# Reading a minibinder's interface with a flavin reductase domain

The target is a flavin reductase domain-containing protein from Actinomycetes, possibly a single domain of it: MAAGLTERTSIAGFREAMASFPSGVTIVTTTDQDGHWCGFTATSFCSLSMDPPLVLVCLARTARCHPGFRTARSWVIHTLTPGQAGLAMRFADRTADKFGGGEFVANAQGHPVLPGACAIVECDAYSQHEAGDHTILIGRVTAARVQAAEPAVYFRRGFRELSS

The starting design is a 79-residue minibinder: MEIVVFDNMDDKDVEELAKELEKFKKSPNIKLKYKIFPSDQDDDKYFAIVEIKYKDKNDEDAKKLKKFQDEFHKKLDEK

The predicted pose of the binder on its target:
């Protein structure tokens, strides 16, 4: 089959196209209305605006942490390193104790922060928009820091490392 | 070492994946570990993490595993 040239849009074609887009891997964290830490793994992190400084991530409406993020006033986005692939998977596992490993420390708002991440972006809630089966979470950046470690890359369903 | 993800799996996909991966674990050319998890973001689905290390990537068994990976990913994409 001549892939993509003559094929109408299909679910398989869409999934293959998305898998062909290399991305970083992030963990997004907050504190829910009961004071419990929650978070999710995302590859949908992207910059949105410079003035004001805005970013977005997309969260499935069926995710267990969705109610916590719906009411959150702020959250933290962590770009992960290759050594943190296991942590990314822990946050994708419905049965995991996401925060039981002791890797996280609270920030000023009480949210879990991963100090060893490649980059850490803290933001206040700016707006939310539902689109299909996801909620777009738009945040206004209040702090950002980058560390020397290189990021994990996710490409065609595999964790990859950058090479020089 | 390679880390491969299979997602969007129902129960039958999990059974098929595990069955095939156990066959590949018997190859002296392949060191393979895998684990299957229920998805945090979709209650009816599972994903698998497969860690693969080859002695020789050009070996017949390595080629067979790569072909299986490609075919299985295509199958899952069609769901």
């Amino acid at each position: 089959m001549a892939a993509g040239l003559t094929e109408r849009t299909s679910i398989a074609g869409f999934r293959e196209a998305m898998a062909s887009f290399p991305s970083g891997v992030t963990i997004v964290t907050t504190t829910d209305q009961d004071g419990h830490w929650c978070g999710f793994t995302a590859t949908s992190f992207c910059s949105l605006s410079m003035d004001p400084p805005l970013v977005l991530v997309c969260l499935a409406r069926t995710a267990r942490c969705h109610p916590g993020f719906r009411t959150a006033r702020s959250w933290v986005i962590h770009t992960l390193t290759p050594g943190q692939a296991g942590l990314a998977m822990r946050f994708a596992d419905r049965t995991a104790d996401k925060f039981g490993g002791g890797e996280f420390v609270a920030n000023a708002q009480g949210h879990p922060v991963l100090p060893g991440a490649c980059a850490i972006v803290e933001c206040d809630a700016y707006s939310q928009h539902e689109a299909g089966d996801h909620t777009i979470l738009i945040g206004r950046v209040t702090a950002a820091r980058v560390q020397a470690a290189e990021p994990a890359v996710y490409f065609r369903r595999g964790f990859r490392e950058l090479s020089s | 070492m390679e880390i491969v993800v299979f997602d969007n799996m129902d129960d039958k996909d999990v059974e098929e994946l595990a069955k095939e991966l156990e066959k590949f674990k018997k190859s002296p050319n392949i060191k393979l570990k895998y684990k299957i998890f229920p998805s945090d973001q979709d209650d009816d689905k599972y994903f698998a993490i497969v860690e693969i290390k080859y002695k020789d990537k050009n070996d017949e068994d390595a080629k067979k595993l790569k072909k299986f990976q490609d075919e299985f990913h295509k199958k899952l994409d069609e769901k």

The binder's first strand pairs with the target backbone at Arg157 and Phe159, and its second helix lies against target Ala12, Arg15 and Arg157. Its second and third strands cover the target from Met89 to Thr95. The loop joining those strands reaches toward target Arg64, Arg94 and Lys98.

All structures and binding outcomes here come from computation, and none has been measured. Each trial is compared with the baseline, the best design up to that point.

## The sheet edge, the helix and the acidic loop

Trial 1 puts proline in place of Ile3 and threonine in place of Asp77. In the first strand, Ile3 shares a backbone hydrogen bond with target Phe159 and rests against it. In the second helix, Asp77 touches target Ala12 and Arg15 and forms a salt bridge with Arg157.

The result is a large predicted loss, and the model cannot place the variant reliably. Proline lacks the amide hydrogen used in strand pairing, and threonine lacks a charge, so either could be responsible.

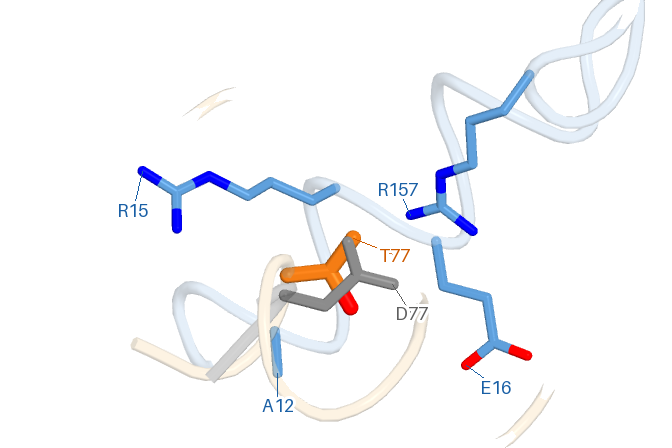
Threonine in place of Asp77, overlaid on the earlier pose near target Ala12, Arg15 and Arg157, with the old side chain gray, the new one orange and target residues blue. These views use one predicted model apiece and draw its polar contacts as dashes; the text counts only contacts that most of the models share.

Trial 2 tests glutamate in place of Asp40 and aspartate in place of Gln41, both in the loop. Asp40 bonds to the backbone of target Ala92 and pairs with Lys98, while Gln41 hydrogen-bonds to target Thr41 and Thr62.

The pair is predicted to be neutral and is not kept. Glu40 retains the salt bridge and adds bonds to the target backbone at Arg64 and Cys65, while Asp41 loses the bond to target Thr41. These changes may offset each other.

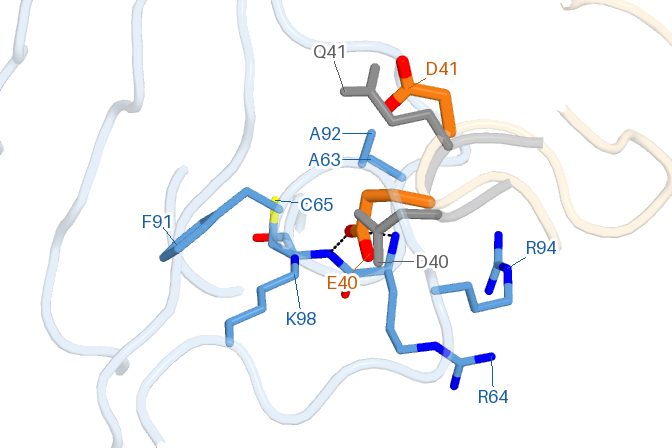
Glutamate in place of Asp40 and aspartate in place of Gln41, with target Arg64, Cys65, Ala92 and Lys98.

Trial 3 puts leucine in place of Val4, a first-strand residue that only grazes target Arg157. The variant scores level with the baseline, which stays. Leucine merely brushes target Arg157 and Gly158, so its extra carbon probably finds little to pack against.

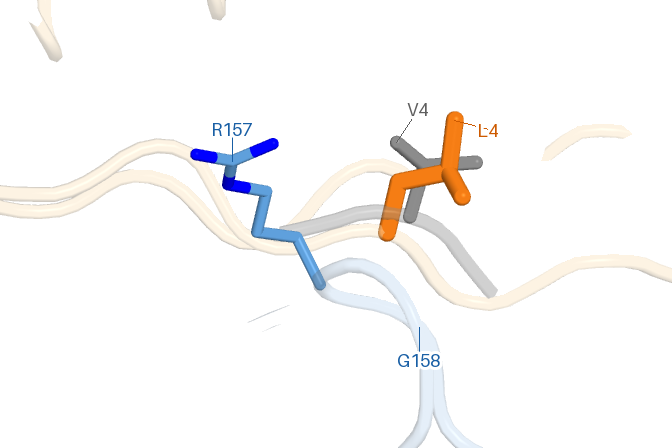
Leucine in place of Val4, beside target Arg157 and Gly158.

Trial 4 puts tryptophan in place of Asn8, which follows the first strand and lightly touches target Arg15.

This design is predicted to bind much more tightly and becomes the baseline. Yet Trp8 makes no consistent contact with the target. Elsewhere, binder Ile3 reaches target Ala85, binder Val5 reaches Met89, and binder Lys35 forms a salt bridge with Asp93, while binder Asp40 and Phe47 lose some packing. The binder may sit a little differently, but contacts at position 8 do not explain the gain.

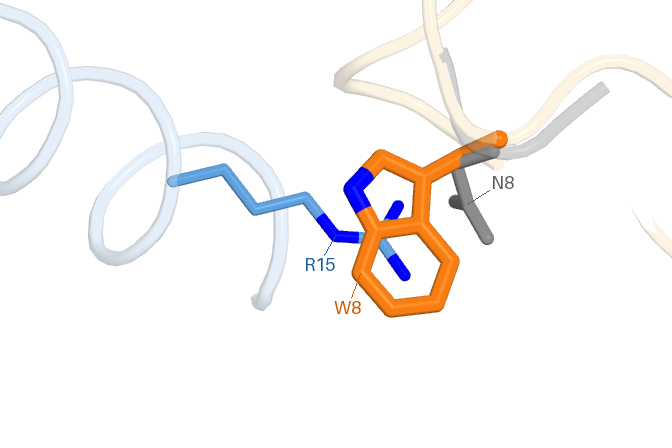
Tryptophan in place of Asn8, with target Arg15.

## The sheet face and its flanks

Trial 5 tests phenylalanine in place of Ile49, which lies in the third strand against target Met89. The replacement is predicted to be beneficial and is carried forward. Phe49 keeps that contact and also reaches target Phe159. Its ring probably suits the spot because it spans the gap between these nonpolar side chains.

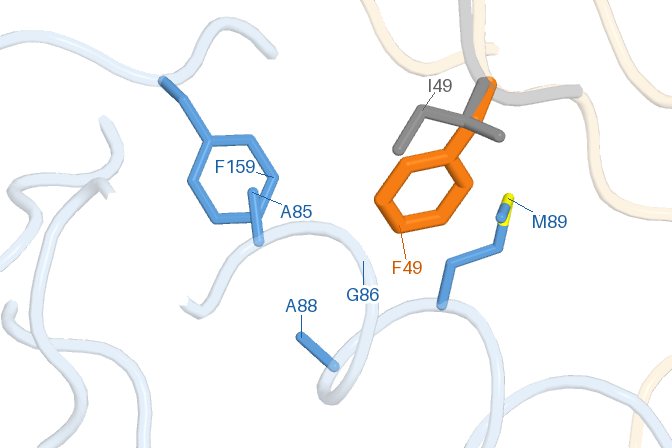
Phenylalanine in place of Ile49, with target Ala85, Met89 and Phe159.

Trial 6 puts aspartate in place of Trp8, which in the current baseline leans on target Arg15. The change is predicted to be harmless, though it is not adopted. Asp8 hardly meets the arginine, suggesting that this baseline does not depend on a large ring here.

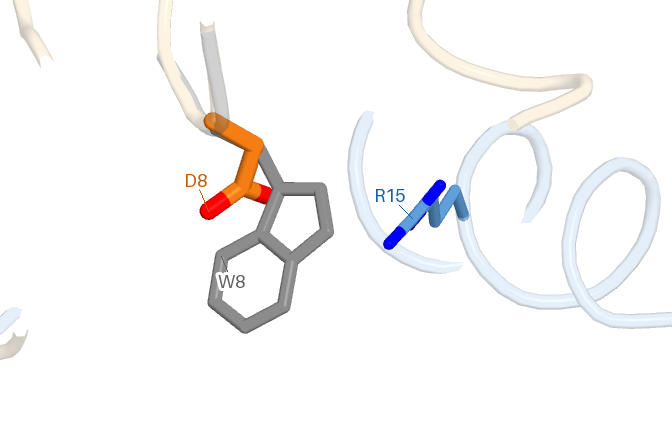
Aspartate in place of Trp8, near target Arg15.

Trial 7 alters the second helix, with lysine in place of Asp77 and aspartate in place of Glu78. Asp77 lies against target Ala12 and Arg15 and pairs with Arg157, whereas Glu78 only skims Ala12.

The variant scores far below the baseline. Lys77 gives up the aspartate's contacts and rests on target Glu16, while Asp78 remains peripheral. Reversing a charge beside arginines is the likelier cause, although neither replacement is tested alone.

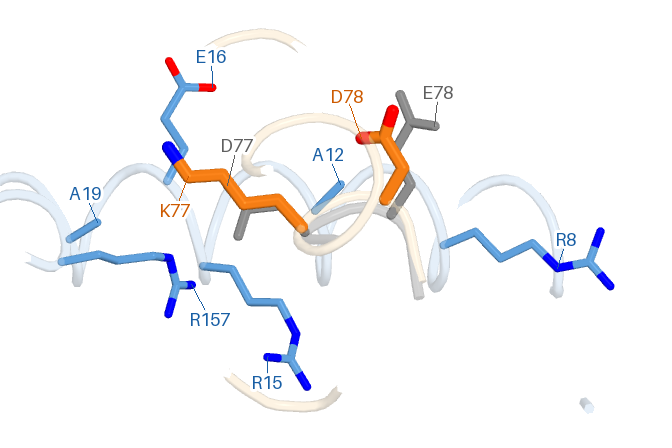
Lysine in place of Asp77 and aspartate in place of Glu78, with target Ala12, Arg15, Glu16 and Arg157.

Trial 8 combines tyrosine in place of Ser39 with valine in place of Phe49. Ser39, in the loop, has a backbone-mediated hydrogen bond with target Arg94, and Phe49 spans target Met89 and Phe159.

Together they are predicted to be very harmful, and no dependable bound arrangement emerges. Tyrosine may crowd the loop, valine may be too short for the nonpolar patch, or both.

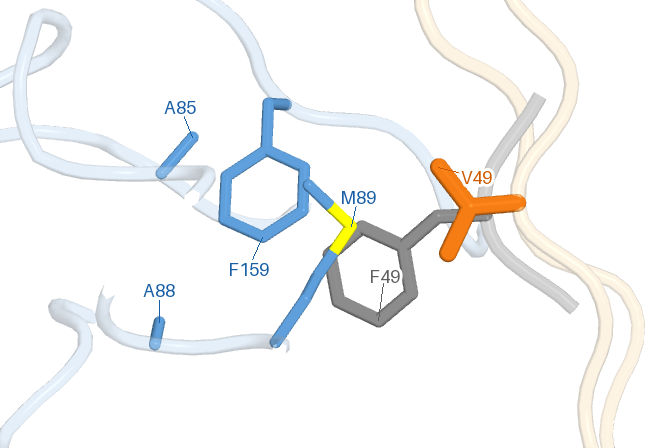
Valine in place of Phe49, with target Ala85, Met89 and Phe159.

## The loop and its supporting strands

Trial 9 puts leucine in place of Asp42 and serine in place of Asp43. Asp42 sits at the fringe of target Ala60, Thr62 and Arg94, and Asp43 forms a salt bridge with that arginine.

There is no predicted gain or loss, so the baseline stands. Both new residues touch the target only faintly. The lost salt bridge may be dispensable, or offset by new contacts such as one between binder Asp7 and target Arg157.

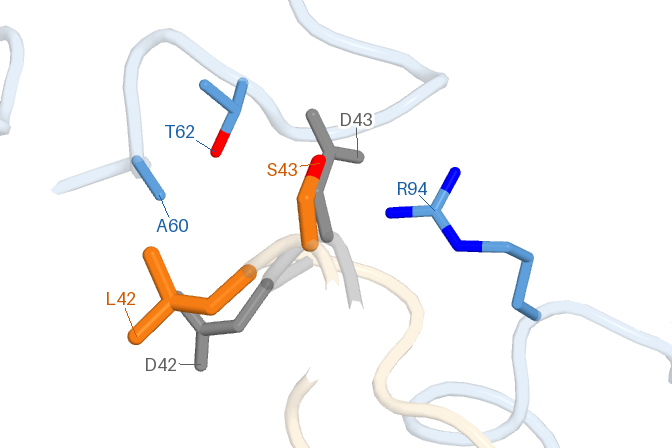
Leucine in place of Asp42 and serine in place of Asp43, near target Ala60, Thr62 and Arg94.

Trial 10 tests leucine in place of Asp40, which now hydrogen-bonds with target Arg64, Ala92 and Arg94 and pairs with Lys98.

This single replacement brings a large predicted loss and leaves the binder's placement uncertain. Leucine branches much as aspartate does but is nonpolar, so it probably cannot satisfy these positively charged surroundings. The tolerance of glutamate in trial 2 fits that reading.

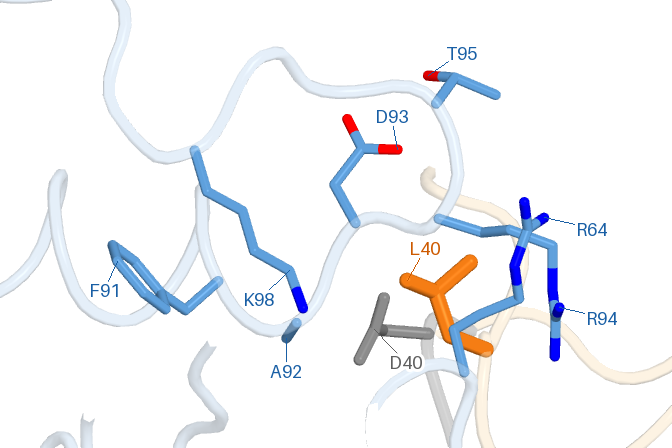
Leucine in place of Asp40, overlaid on the earlier pose among target Arg64, Ala92, Arg94 and Lys98.

Trial 11 has aspartate in place of Trp8 and alanine in place of Pro38. Trp8 leans on target Arg15. Pro38, in the second strand, nestles against target Arg94 and Thr95 and bonds to the arginine's backbone.

The variant is predicted to bind much more weakly. Ala38 keeps the backbone bond but loses target Thr95, and binder Lys35 loses its salt bridge. Since Asp8 alone is neutral on this baseline, the alanine is the likely cause. Proline probably supplies both packing and rigidity at the entrance to the loop.

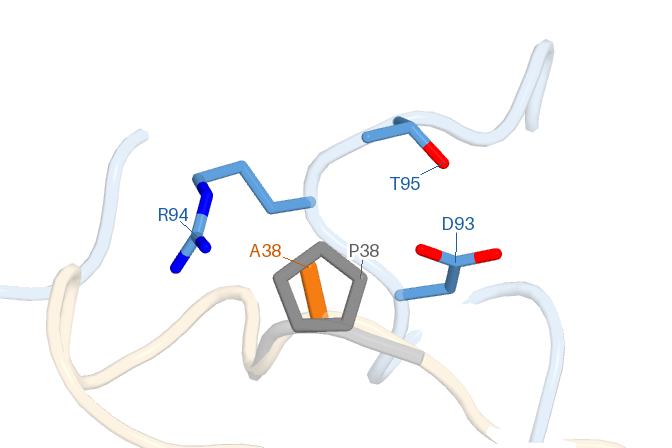
Alanine in place of Pro38, with target Asp93, Arg94 and Thr95.

Trial 12 puts leucine in place of Phe49, the ring touching target Met89 and Phe159. It scores below the baseline. Like the original isoleucine, leucine reaches Met89 but misses Phe159, suggesting that reach matters here as well as nonpolar character.

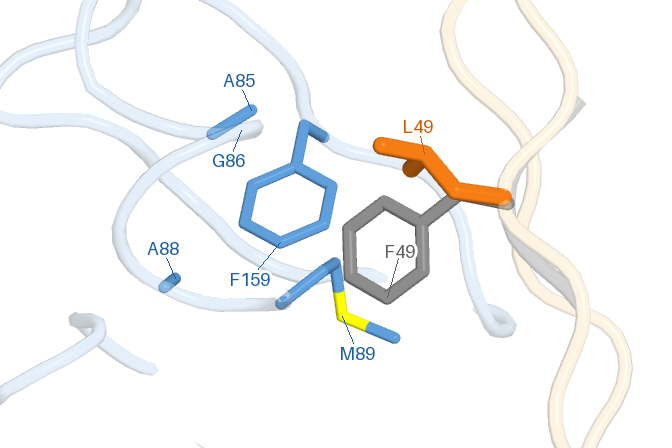
Leucine in place of Phe49, with target Ala85, Met89 and Phe159.

Trial 13 tests tyrosine in place of Asp40, the partner of target Lys98, and tryptophan in place of Phe49, which lies on target Met89 and Phe159.

The combination is predicted to be strongly deleterious. Tyr40 fits against the target's basic side chains, but its link to Lys98 is a hydrogen bond instead of a salt bridge. Trp49 keeps the ring's contacts and adds target Ala85, while binder Val5 loses target Phe159. Missing charge, excess bulk or both could account for the result.

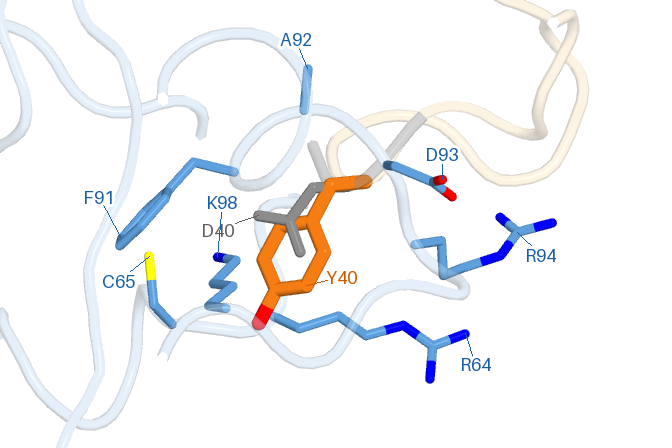
Tyrosine in place of Asp40, among target Arg64, Ala92, Arg94 and Lys98.

## Across the sheet and around its rim

Trial 14 puts tyrosine in place of Phe37, a second-strand residue covering target Met89, Ala92 and Asp93. A predicted loss follows. Tyr37 retains only Asp93, and binder Lys35 loses its salt bridge to that residue. The added hydroxyl may be hard to accommodate against methionine and alanine.

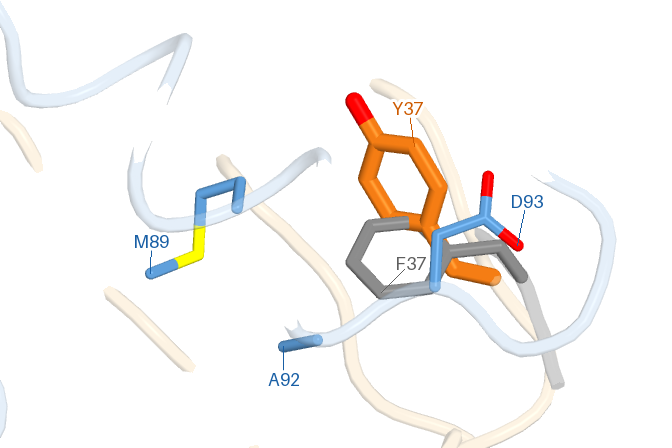
Tyrosine in place of Phe37, with target Met89, Ala92 and Asp93.

Trial 15 combines proline in place of Asp43, the loop residue paired with target Arg94, and leucine in place of Phe47, which touches target Ala92 from the third strand.

The variant scores above the baseline, and both replacements are kept. Pro43 trades the salt bridge for packing against the arginine, Leu47 still covers the alanine, and binder Gln41 gains contact with target Ala60. Proline may steady the loop, but its contribution cannot be separated from leucine's.

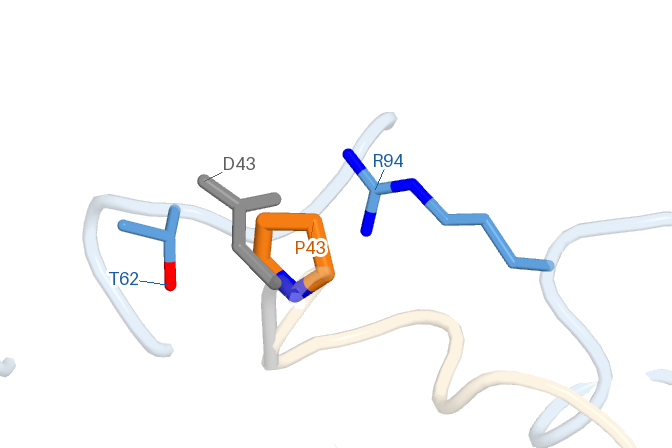
Proline in place of Asp43, near target Thr62 and Arg94.

Trial 16 puts leucine in place of Lys35 and histidine in place of Glu78. From the second strand, Lys35 lies along target Met89 and pairs with Asp93. Glu78 has only glancing contact with target Arg8 and Ala12.

The pair is predicted to be harmful. Leu35 preserves the packing without the salt bridge, and His78 settles against target Ala12. The missing charge pair is a plausible cause, though histidine may contribute.

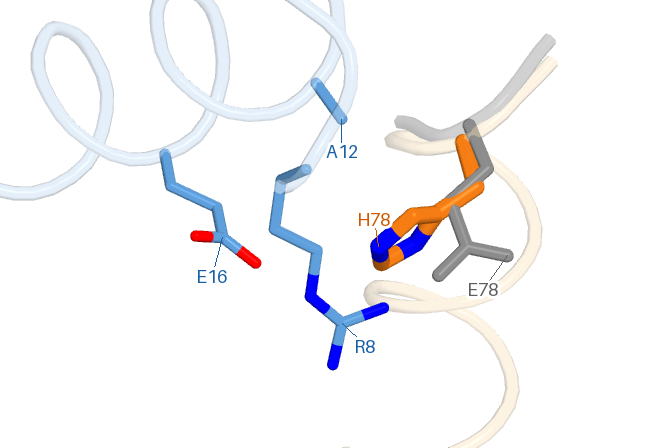
Histidine in place of Glu78, with target Arg8, Ala12 and Glu16.

Trial 17 tests glutamine in place of Ile3 and asparagine in place of Trp8. Ile3 pairs with and rests on target Phe159, while Trp8 now scarcely reaches target Arg15.

This design is predicted to bind more tightly and becomes the baseline. Both new residues keep their predecessors' contacts. Elsewhere, binder Val5, Pro43 and Phe49 gain packing with target Met89, Thr62 and Ala85, respectively. A closer overall fit may explain the gain, but neither replacement can take the credit alone.

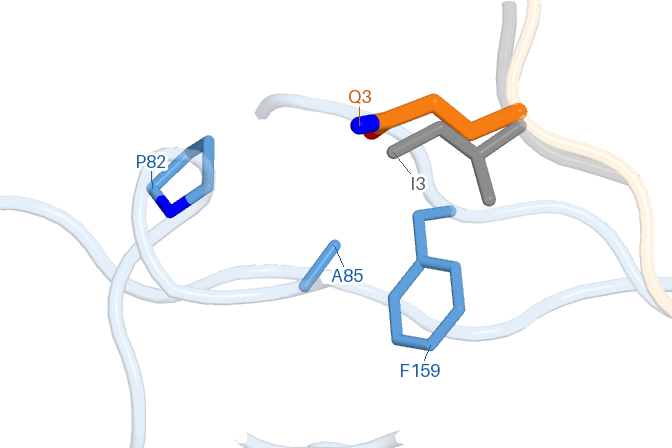
Glutamine in place of Ile3, with target Pro82, Ala85 and Phe159.

## The whole interface

The best design overall comes from trial 17 and scores far above the start. It carries Gln3, Pro43, Leu47 and Phe49, with position 8 back to asparagine.

Its sequence is: MEQVVFDNMDDKDVEELAKELEKFKKSPNIKLKYKIFPSDQDPDKYLAFVEIKYKDKNDEDAKKLKKFQDEFHKKLDEK

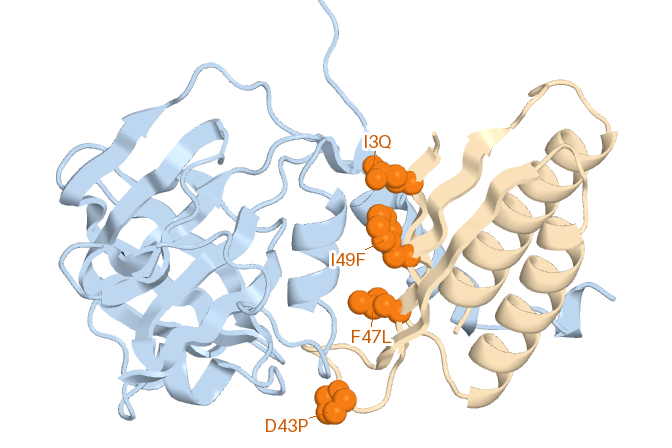
The final complex, with the target pale blue, the binder pale orange and side chains that differ from the start as orange spheres.

The predictions favor a binder whose first strand pairs through positions 3 and 5 with target Phe159 and Arg157. On the binder's sheet, they prefer phenylalanine at 49, spanning target Met89 and Phe159, and at 37, covering target Met89 and Ala92. Around the loop, they favor proline at 38, an acidic side chain at 40 facing target Lys98, and Pro43 together with Leu47. Paired replacements also support, less directly, an acid at binder position 77 for target Arg157 and lysine at 35 for target Asp93. Binder positions 4, 8 and 42 appear to allow more variety.

The same predictions argue against leucine at 40, alanine at 38, tyrosine at 37 and smaller aliphatic side chains at 49. Proline at 3, tyrosine at 39 or 40, tryptophan at 49 and removal of the acid at 77 also deserve caution, although each appears only within a pair predicted to be deleterious.